Nanobody variants against the chemotaxis protein CheW

The nanobody covers a surface of CheW, from Bacillaceae, where strands bearing hydrophobic side chains meet loops and helical segments with a mix of polar, charged and nonpolar residues. All structures and changes in binding described here are computed, not measured.

Target sequence: MSEAVEQVTKHIVFKLDTEYYGIPVESVGSIERVQKITRVPNTKPYMKGVMNLRGIITPIIDLRKKFGLESIDFDDQTRILIVQLQDMTVGFIVDEANDVIDLGSSTIEPPPEAFNSTHVDYIKGVTKENNRLIVLLDLEKVLHEEEELASNQS

Starting nanobody sequence: EVQLVESGGGLVQAGGSLRLSCAASGFTFRSPVDYWYRQAPGKQRVVVASILSDGETDYSNSVKGRFTISRDNAKNTVYLQMNSLKPEDTAVYYCARVELYLLRVSLHWGQGTQVTVSS

Modelled complex:
């Protein structure tokens, strides 16, 4: 049998509650400390508001809320991941974002069938690194879900 | 269609006052912030004042203390009260509104209104 060539990609690892998540480094424009976020009324519960990032108004979502977790107060570990996908720029509030890892494509497994989470549709796969389970997010599914809902409302 | 219409510009002598209005219509989505910008002849368009959805305001240093931004949510109208006007305040004034739809942000502009301050 021929062997497949291993692809290695860098991922930003961030934490929500007790779980670790990964997204590709190339999808992250910057990692920011919390700054003033202006509330926008009558938005989805996970919409924290907008942040003025050096003159660019950026929507900020509470990723805990989007994943069905309870929000927590911000602390000095809280980060905002500025995520870029296609022509969209969005900030994700996360509990921590201190780590970058190299992942080989062969280490990625499907989510376990017993994995029951309100955000299971956003999961690309899982991997294990240094005795921690890292949940790999599918950013397109996270963001396309919002666009699909909008088009159905029209 | 979305629309921002400025009014209230004109010719005024130095030391005088003007009140600009910006009537917004056709917006179905939430606006986190409205702005007044101005563009002096030969210069870039710059922010003069802002008002956030929670009512908080901010001003450029050149107009602080002389200009007041306000909003009437019932009329969907943003105002700029300009007092103690100076010749350097001469510019085309534009209102701008941020529209937030789901996770997308766009900036909408009015057509502008001319303010001319004579010495």
């Amino acid at each position: 049998m021929s062997e497949a060539v291993e692809q290695v990609t860098k991922h930003i690892v961030f934490k929500l509650d007790t779980e670790y998540y990964g997204i590709p480094v190339e999808s992250v424009g910057s990692i920011e400390r919390v700054q003033k976020i202006t509330r926008v009324p009558n938005t989805k519960p996970y919409m924290k508001g907008v942040m003025n990032l050096r003159g660019i108004i950026t929507p900020i979502i509470d990723l805990r809320k989007k994943f069905g977790l309870e929000s927590i107060d911000f602390d000095d570990q809280t980060r905002i991941l500025i995520v870029q996908l296609q022509d969209m720029t969005v900030g994700f509030i996360v509990d921590e974002a201190n780590d970058v890892i190299d992942l080989g494509s062969s280490t990625i497994e499907p989510p376990p069938e017993a994995f029951n989470s309100t955000h299971v549709d956003y999961i690309k796969g899982v991997t294990k690194e240094n005795n921690r389970l890292i949940v790999l997010l599918d950013l397109e599914k996270v963001l396309h879900e919002e666009e699909e809902l909008a088009s159905n409302q029209s | 269609e979305v629309q921002l219409v400025e009014s209230g510009g004109g010719l005024v002598q130095a030391g005088g006052s003007l009140r600009l209005s910006c009537a917004a219509s056709g917006f179905t989505f939430r606006s986190p912030v409205d702005y007044w910008y101005r563009q002096a002849p030969g210069k870039q368009r710059v922010v003069v004042a802002s008002i956030l959805s929670d009512g908080e305001t901010d001003y450029s240093n050149s107009v602080k203390g002389r200009f007041t931004i306000s909003r009437d949510n019932a009329k969907n109208t943003v105002y700029l009260q300009m007092n103690s006007l100076k010749p350097e305040d001469t510019a085309v004034y534009y209102c701008a509104r941020v529209e937030l739809y789901l996770l997308r942000v766009s900036l909408h502009w009015g057509q502008g209104t001319q303010v001319t301050v004579s010495s």

Numbering is sequential along each chain and follows no antibody scheme. Each trial mutates the nanobody and compares the variant with the reference, the best design so far, beginning with the starting sequence.

Trial 1. Incorporating Tyr101 to Thr, in CDR3, is predicted to reduce affinity. In the reference, the tyrosine rests against target Ala150. The threonine variant cannot be placed on the target with confidence, so it offers no contacts to compare. Losing a large aromatic side chain may be the cause, but that is an inference. Tyr101 stays.

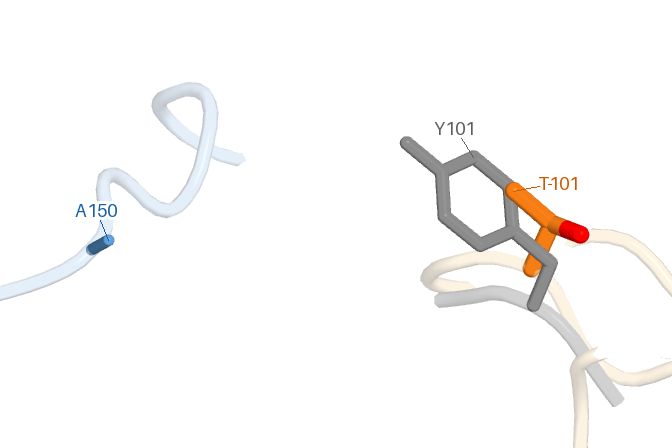
Tyr101 to Thr beside target Ala150, with the old side chain in gray, the new one in orange and the target in blue. Here and below, any dashes link polar atoms that lie close in one sampled model; the text counts only contacts that most of the models share.

Trial 2. When Arg30 to Asp is applied in CDR1, predicted binding persists about unchanged. The arginine lies against target Pro41, while the aspartate only grazes Asn42. Tolerance of a charge reversal suggests that this side chain contributes little. Binder Tyr101 also loses its contact with target Ala150, at no evident cost. The mutation is not kept.

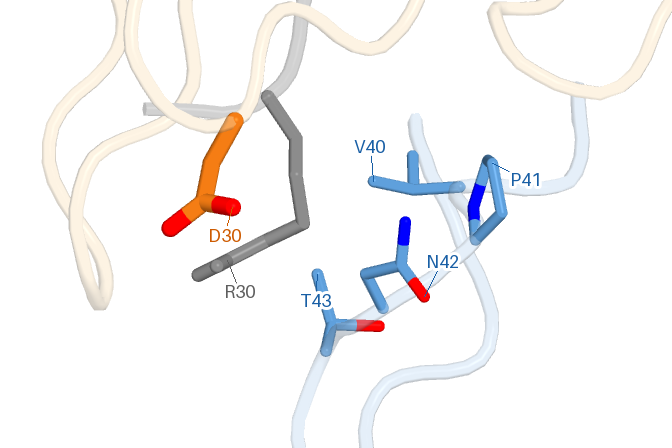
Arg30 to Asp, with target Val40, Pro41, Asn42 and Thr43.

Trial 3. Here Leu102 to Asn, in CDR3, is examined, and modelled binding is essentially unaffected. Leucine touches target Glu146 and Ala150, whereas asparagine finds no lasting partner. The nanobody shifts, bringing its Val33 against target Thr38 and its Asp54 into a salt bridge with target Arg39. Binder Tyr101 and Arg104 part from target Ala150 and Glu147, respectively. These gains and losses may cancel, and the reference stands.

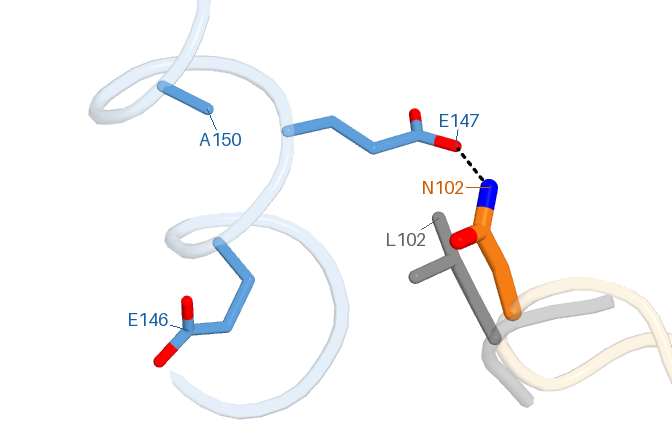
Leu102 to Asn, with target Glu146, Glu147 and Ala150.

Trial 4. The predicted interaction between the target and the Leu52 to Lys variant suffers. This CDR2 leucine sits against target Thr38, and with lysine no reliable binding arrangement emerges. A positive charge near target Lys36, which pairs with binder Glu56 in the reference, could be unfavorable. Leu52 is retained.

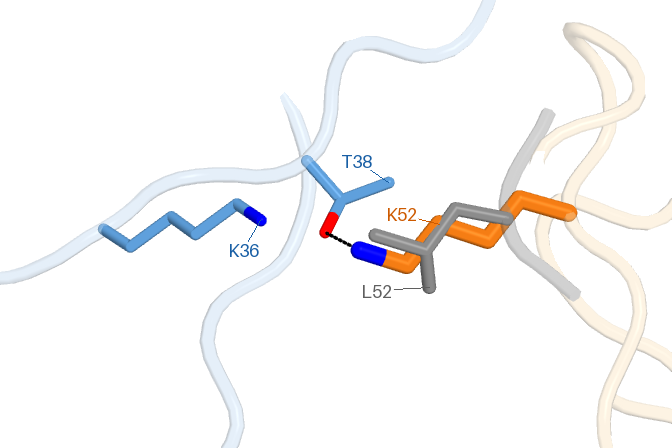
Leu52 to Lys, with target Lys36 and Thr38.

Trial 5. The computed outcome of Val105 to Glu, in CDR3, is a loss in engagement of the target. Valine meets the nonpolar side chains of target Ile57 and Pro59. The glutamate variant has no dependable placement, plausibly because a carboxylate is costly to bury against such a patch. The mutation is dropped.

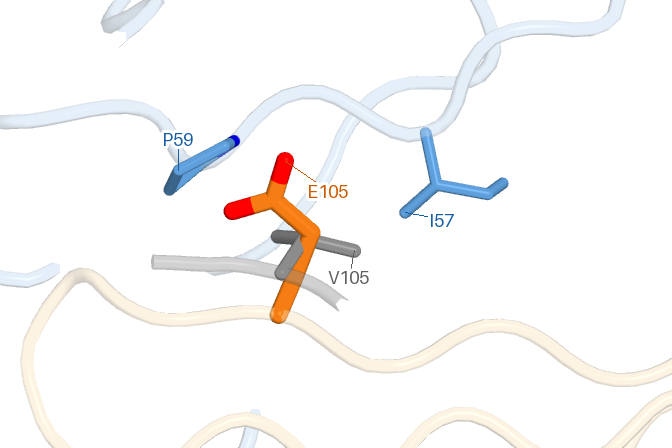
Val105 to Glu, with target Ile57 and Pro59.

Trial 6. Incorporating Leu52 to Arg is expected to reduce affinity. The leucine that contacts target Thr38 is again replaced, and the resulting complex is too uncertain to interpret. Lysine and arginine are both long and positively charged, so the two trials cannot separate the effect of charge from the loss of leucine's compact hydrophobic shape. The reference is unchanged.

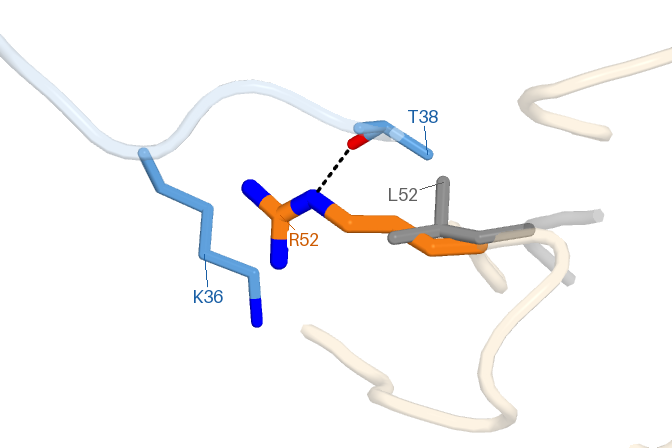
Leu52 to Arg, with target Lys36 and Thr38.

Trial 7. When Arg104 to Thr is applied in CDR3, binding is predicted to stay about level. Arginine forms salt bridges with target Asp87 and Glu147 and leans on Met88, while threonine holds no consistent contact. The nanobody repositions so that its Leu52 touches target Arg39 and its Asp54 and Glu56 both pair with that arginine, which may compensate. Arg104 remains.

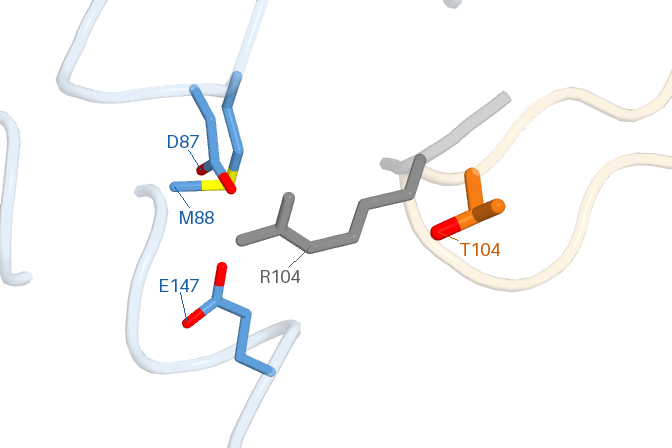
Arg104 to Thr, with target Asp87, Met88 and Glu147.

Trial 8. Here Tyr101 to Trp is examined, and predicted binding is little affected. Tryptophan gives up the contact with target Ala150 and settles on no other, while binder Asp54 and Glu56 gain salt bridges to target Arg39. The Ala150 contact thus looks dispensable and does not explain the threonine result. A large aromatic residue may instead help to shape CDR3. Tyrosine is kept.

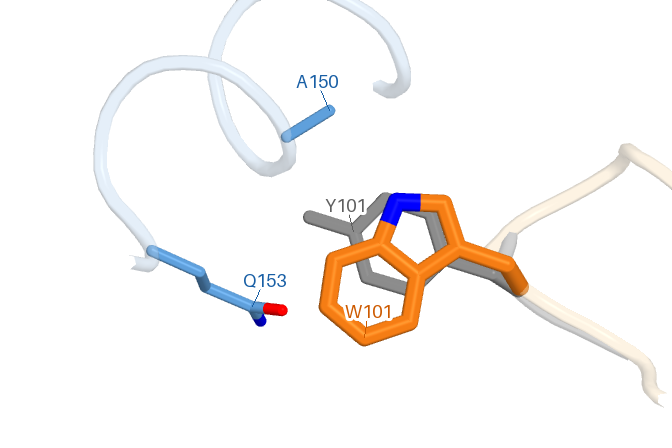
Tyr101 to Trp, with target Ala150 and Gln153.

Trial 9. The modelled interaction between the target and the Val105 to Tyr variant suffers. Valine fits against target Ile57 and Pro59, but tyrosine yields no trustworthy structure of the complex. Together with the glutamate result, this suggests a site suited to a small nonpolar side chain, with little tolerance for bulk or charge. Val105 stays.

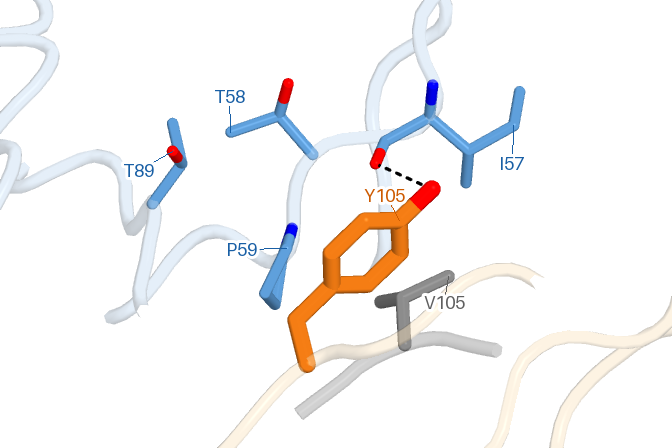
Val105 to Tyr, with target Ile57, Thr58, Pro59 and Thr89.

Trial 10. The predicted outcome of Leu103 to Tyr, in CDR3, is a large improvement in engagement of the target. Leucine contacts target Met88, Val90 and Glu146. Tyrosine keeps Met88 and Val90, extends to Tyr46, Met47, Ile61 and Leu143, and hydrogen bonds with Tyr46 and Lys66. The likely advantage is a ring that fills a hydrophobic pocket while its hydroxyl reaches polar partners.

The nanobody also shifts. Its Ser31 hydrogen bonds to the backbone of target Pro41, and its Leu52 moves from target Thr38 to Arg39 and Pro41. Binder Pro32 leaves target Val40, and binder Leu102 leaves target Ala150. This variant becomes the reference.

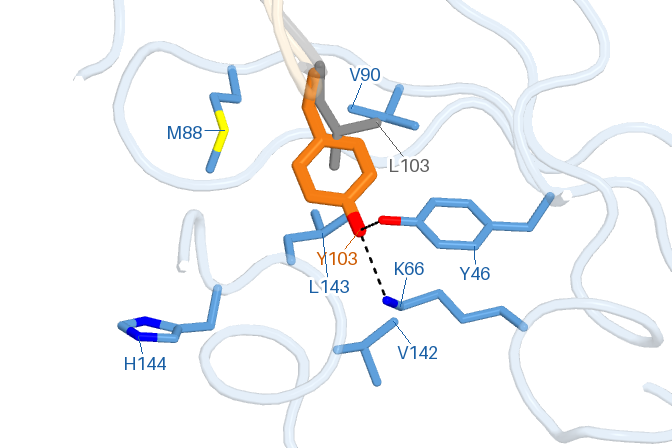
Leu103 to Tyr, with target Tyr46, Lys66, Met88, Val90, Val142, Leu143 and His144.

Trial 11. Incorporating Pro32 to Tyr, in CDR1, is predicted to boost affinity. Proline has no stable target contact in the reference, and tyrosine only brushes target Val40 and Pro41, so its own contacts explain little. Nearby, binder Val33 settles against target Thr38 and Val40, and the backbone of binder Arg30 hydrogen bonds to target Asn42, while the bond from binder Ser31 to target Pro41 disappears. Replacing the rigid proline may let the loop seat better. The mutation joins Tyr103 in the new reference.

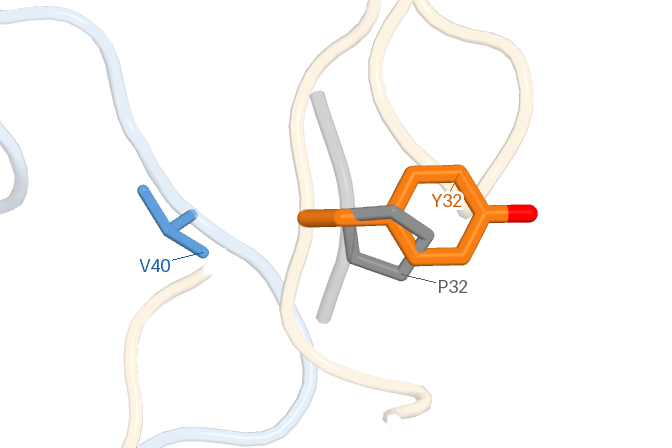
Pro32 to Tyr, with target Val40.

Trial 12. When Leu100 to Phe is applied in CDR3, binding is expected to weaken greatly. Leucine nestles among target Val40, Thr43 and Met47. Phenylalanine keeps Val40 but trades the other two for Val50, and binder Tyr103 loses contact with target Met47 and Val90. The larger ring may disturb the fit of Tyr103, and a restored bond from binder Ser31 to the target Pro41 backbone does not make up the difference. Leu100 is retained.

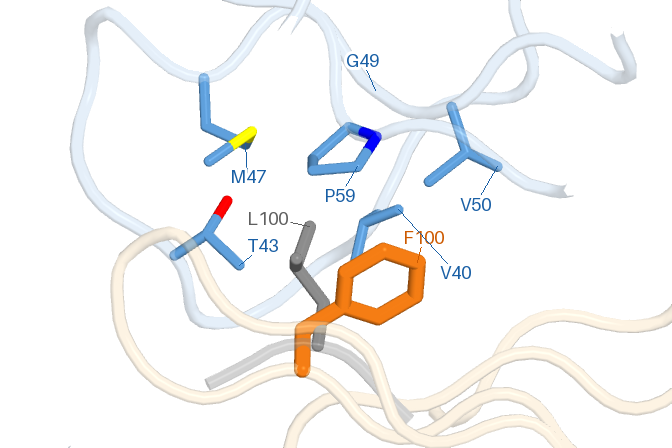
Leu100 to Phe, with target Val40, Thr43, Met47, Gly49, Val50 and Pro59.

Trial 13. Here Tyr103 to Asp is examined, and computed binding is diminished by it. Aspartate still hydrogen bonds to target Tyr46 and touches Tyr46 and Met47. It no longer reaches Ile61, Met88, Val90 or Leu143, nor bonds to Lys66 or the Val142 backbone as the reference tyrosine does. Binder Arg104 also lets go of target Glu145, while binder Leu100 gains target Val50. A short, charged side chain probably leaves the pocket underfilled. Tyr103 stays.

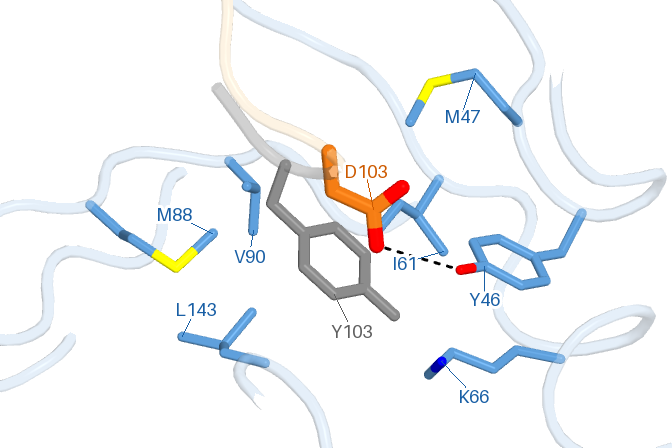
Tyr103 to Asp, with target Tyr46, Met47, Ile61, Lys66, Met88, Val90 and Leu143.

Trial 14. The predicted interaction between the target and the Asp54 to Leu variant suffers severely. In the reference, this CDR2 aspartate forms a salt bridge with target Arg39 and rests on Pro41. Leucine maintains neither contact, and the missing charge pair is the likeliest cause. Binder Tyr103 also loses its hydrogen bond to the target Val142 backbone. The mutation is dropped.

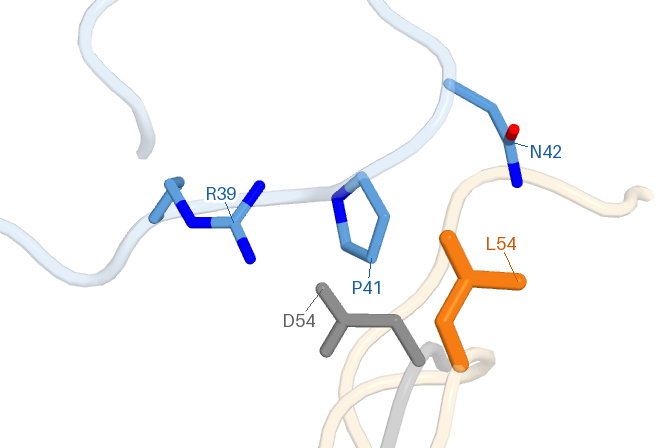
Asp54 to Leu, with target Arg39, Pro41 and Asn42.

Trial 15. The computed outcome of Arg104 to Glu is no appreciable change in engagement of the target. Arginine now pairs with target Asp87 and Glu145 and lies against Met88, whereas glutamate makes no persistent contact. As with threonine, the salt bridges appear dispensable, perhaps because they are exposed to water. The bond from binder Tyr103 to target Val142 is lost here too, so its loss alone is unlikely to explain the previous trial. The reference stands.

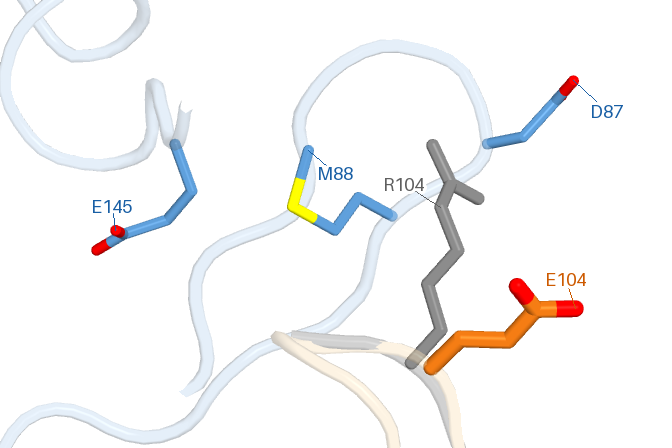
Arg104 to Glu, with target Asp87, Met88 and Glu145.

Trial 16. Incorporating Leu102 to Tyr is predicted to leave affinity about the same. Leucine lies along target Glu145 and Glu148, and tyrosine along Glu146 and Glu147. Taken with the asparagine result, this suggests that the acidic stretch has little preference for the side chain facing it. The mutation is not carried forward.

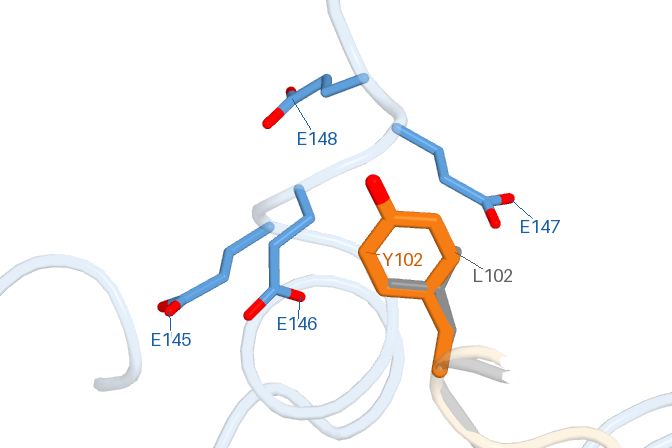
Leu102 to Tyr, with target Glu145, Glu146, Glu147 and Glu148.

The best design of the series carries Leu103 to Tyr and Pro32 to Tyr. It ranks far above the start in predicted binding, and its interface is modelled with moderate confidence.

Final nanobody sequence: EVQLVESGGGLVQAGGSLRLSCAASGFTFRSYVDYWYRQAPGKQRVVVASILSDGETDYSNSVKGRFTISRDNAKNTVYLQMNSLKPEDTAVYYCARVELYLYRVSLHWGQGTQVTVSS

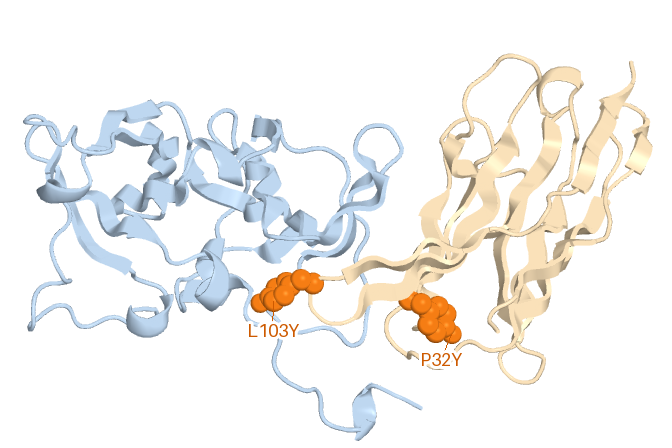
The whole final complex, with CheW in pale blue, the nanobody in pale orange and its Tyr32 and Tyr103 side chains as orange spheres.

The predictions favor a binder anchored by tyrosine at position 103, with its ring among target Tyr46, Met47, Ile61, Met88, Val90 and Leu143 and with hydrogen bonds to Tyr46 and Lys66. On either side they favor modest aliphatic residues: leucine at 100 against target Val40, Thr43 and Met47, and valine at 105 against target Ile57 and Pro59.

At the target loop bearing Arg39 and Pro41, they favor aspartate at binder position 54 for the salt bridge and leucine at 52 for packing. Tyrosine is preferred to proline at 32, apparently through the contacts its neighbors gain. Position 101 fares better with an aromatic residue than with threonine, while positions 30, 102 and 104 tolerate the substitutions tried. The predictions argue against a long positive side chain at 52, removing the acid at 54, phenylalanine at 100, a short acid at 103, and either an acid or a bulky ring at 105.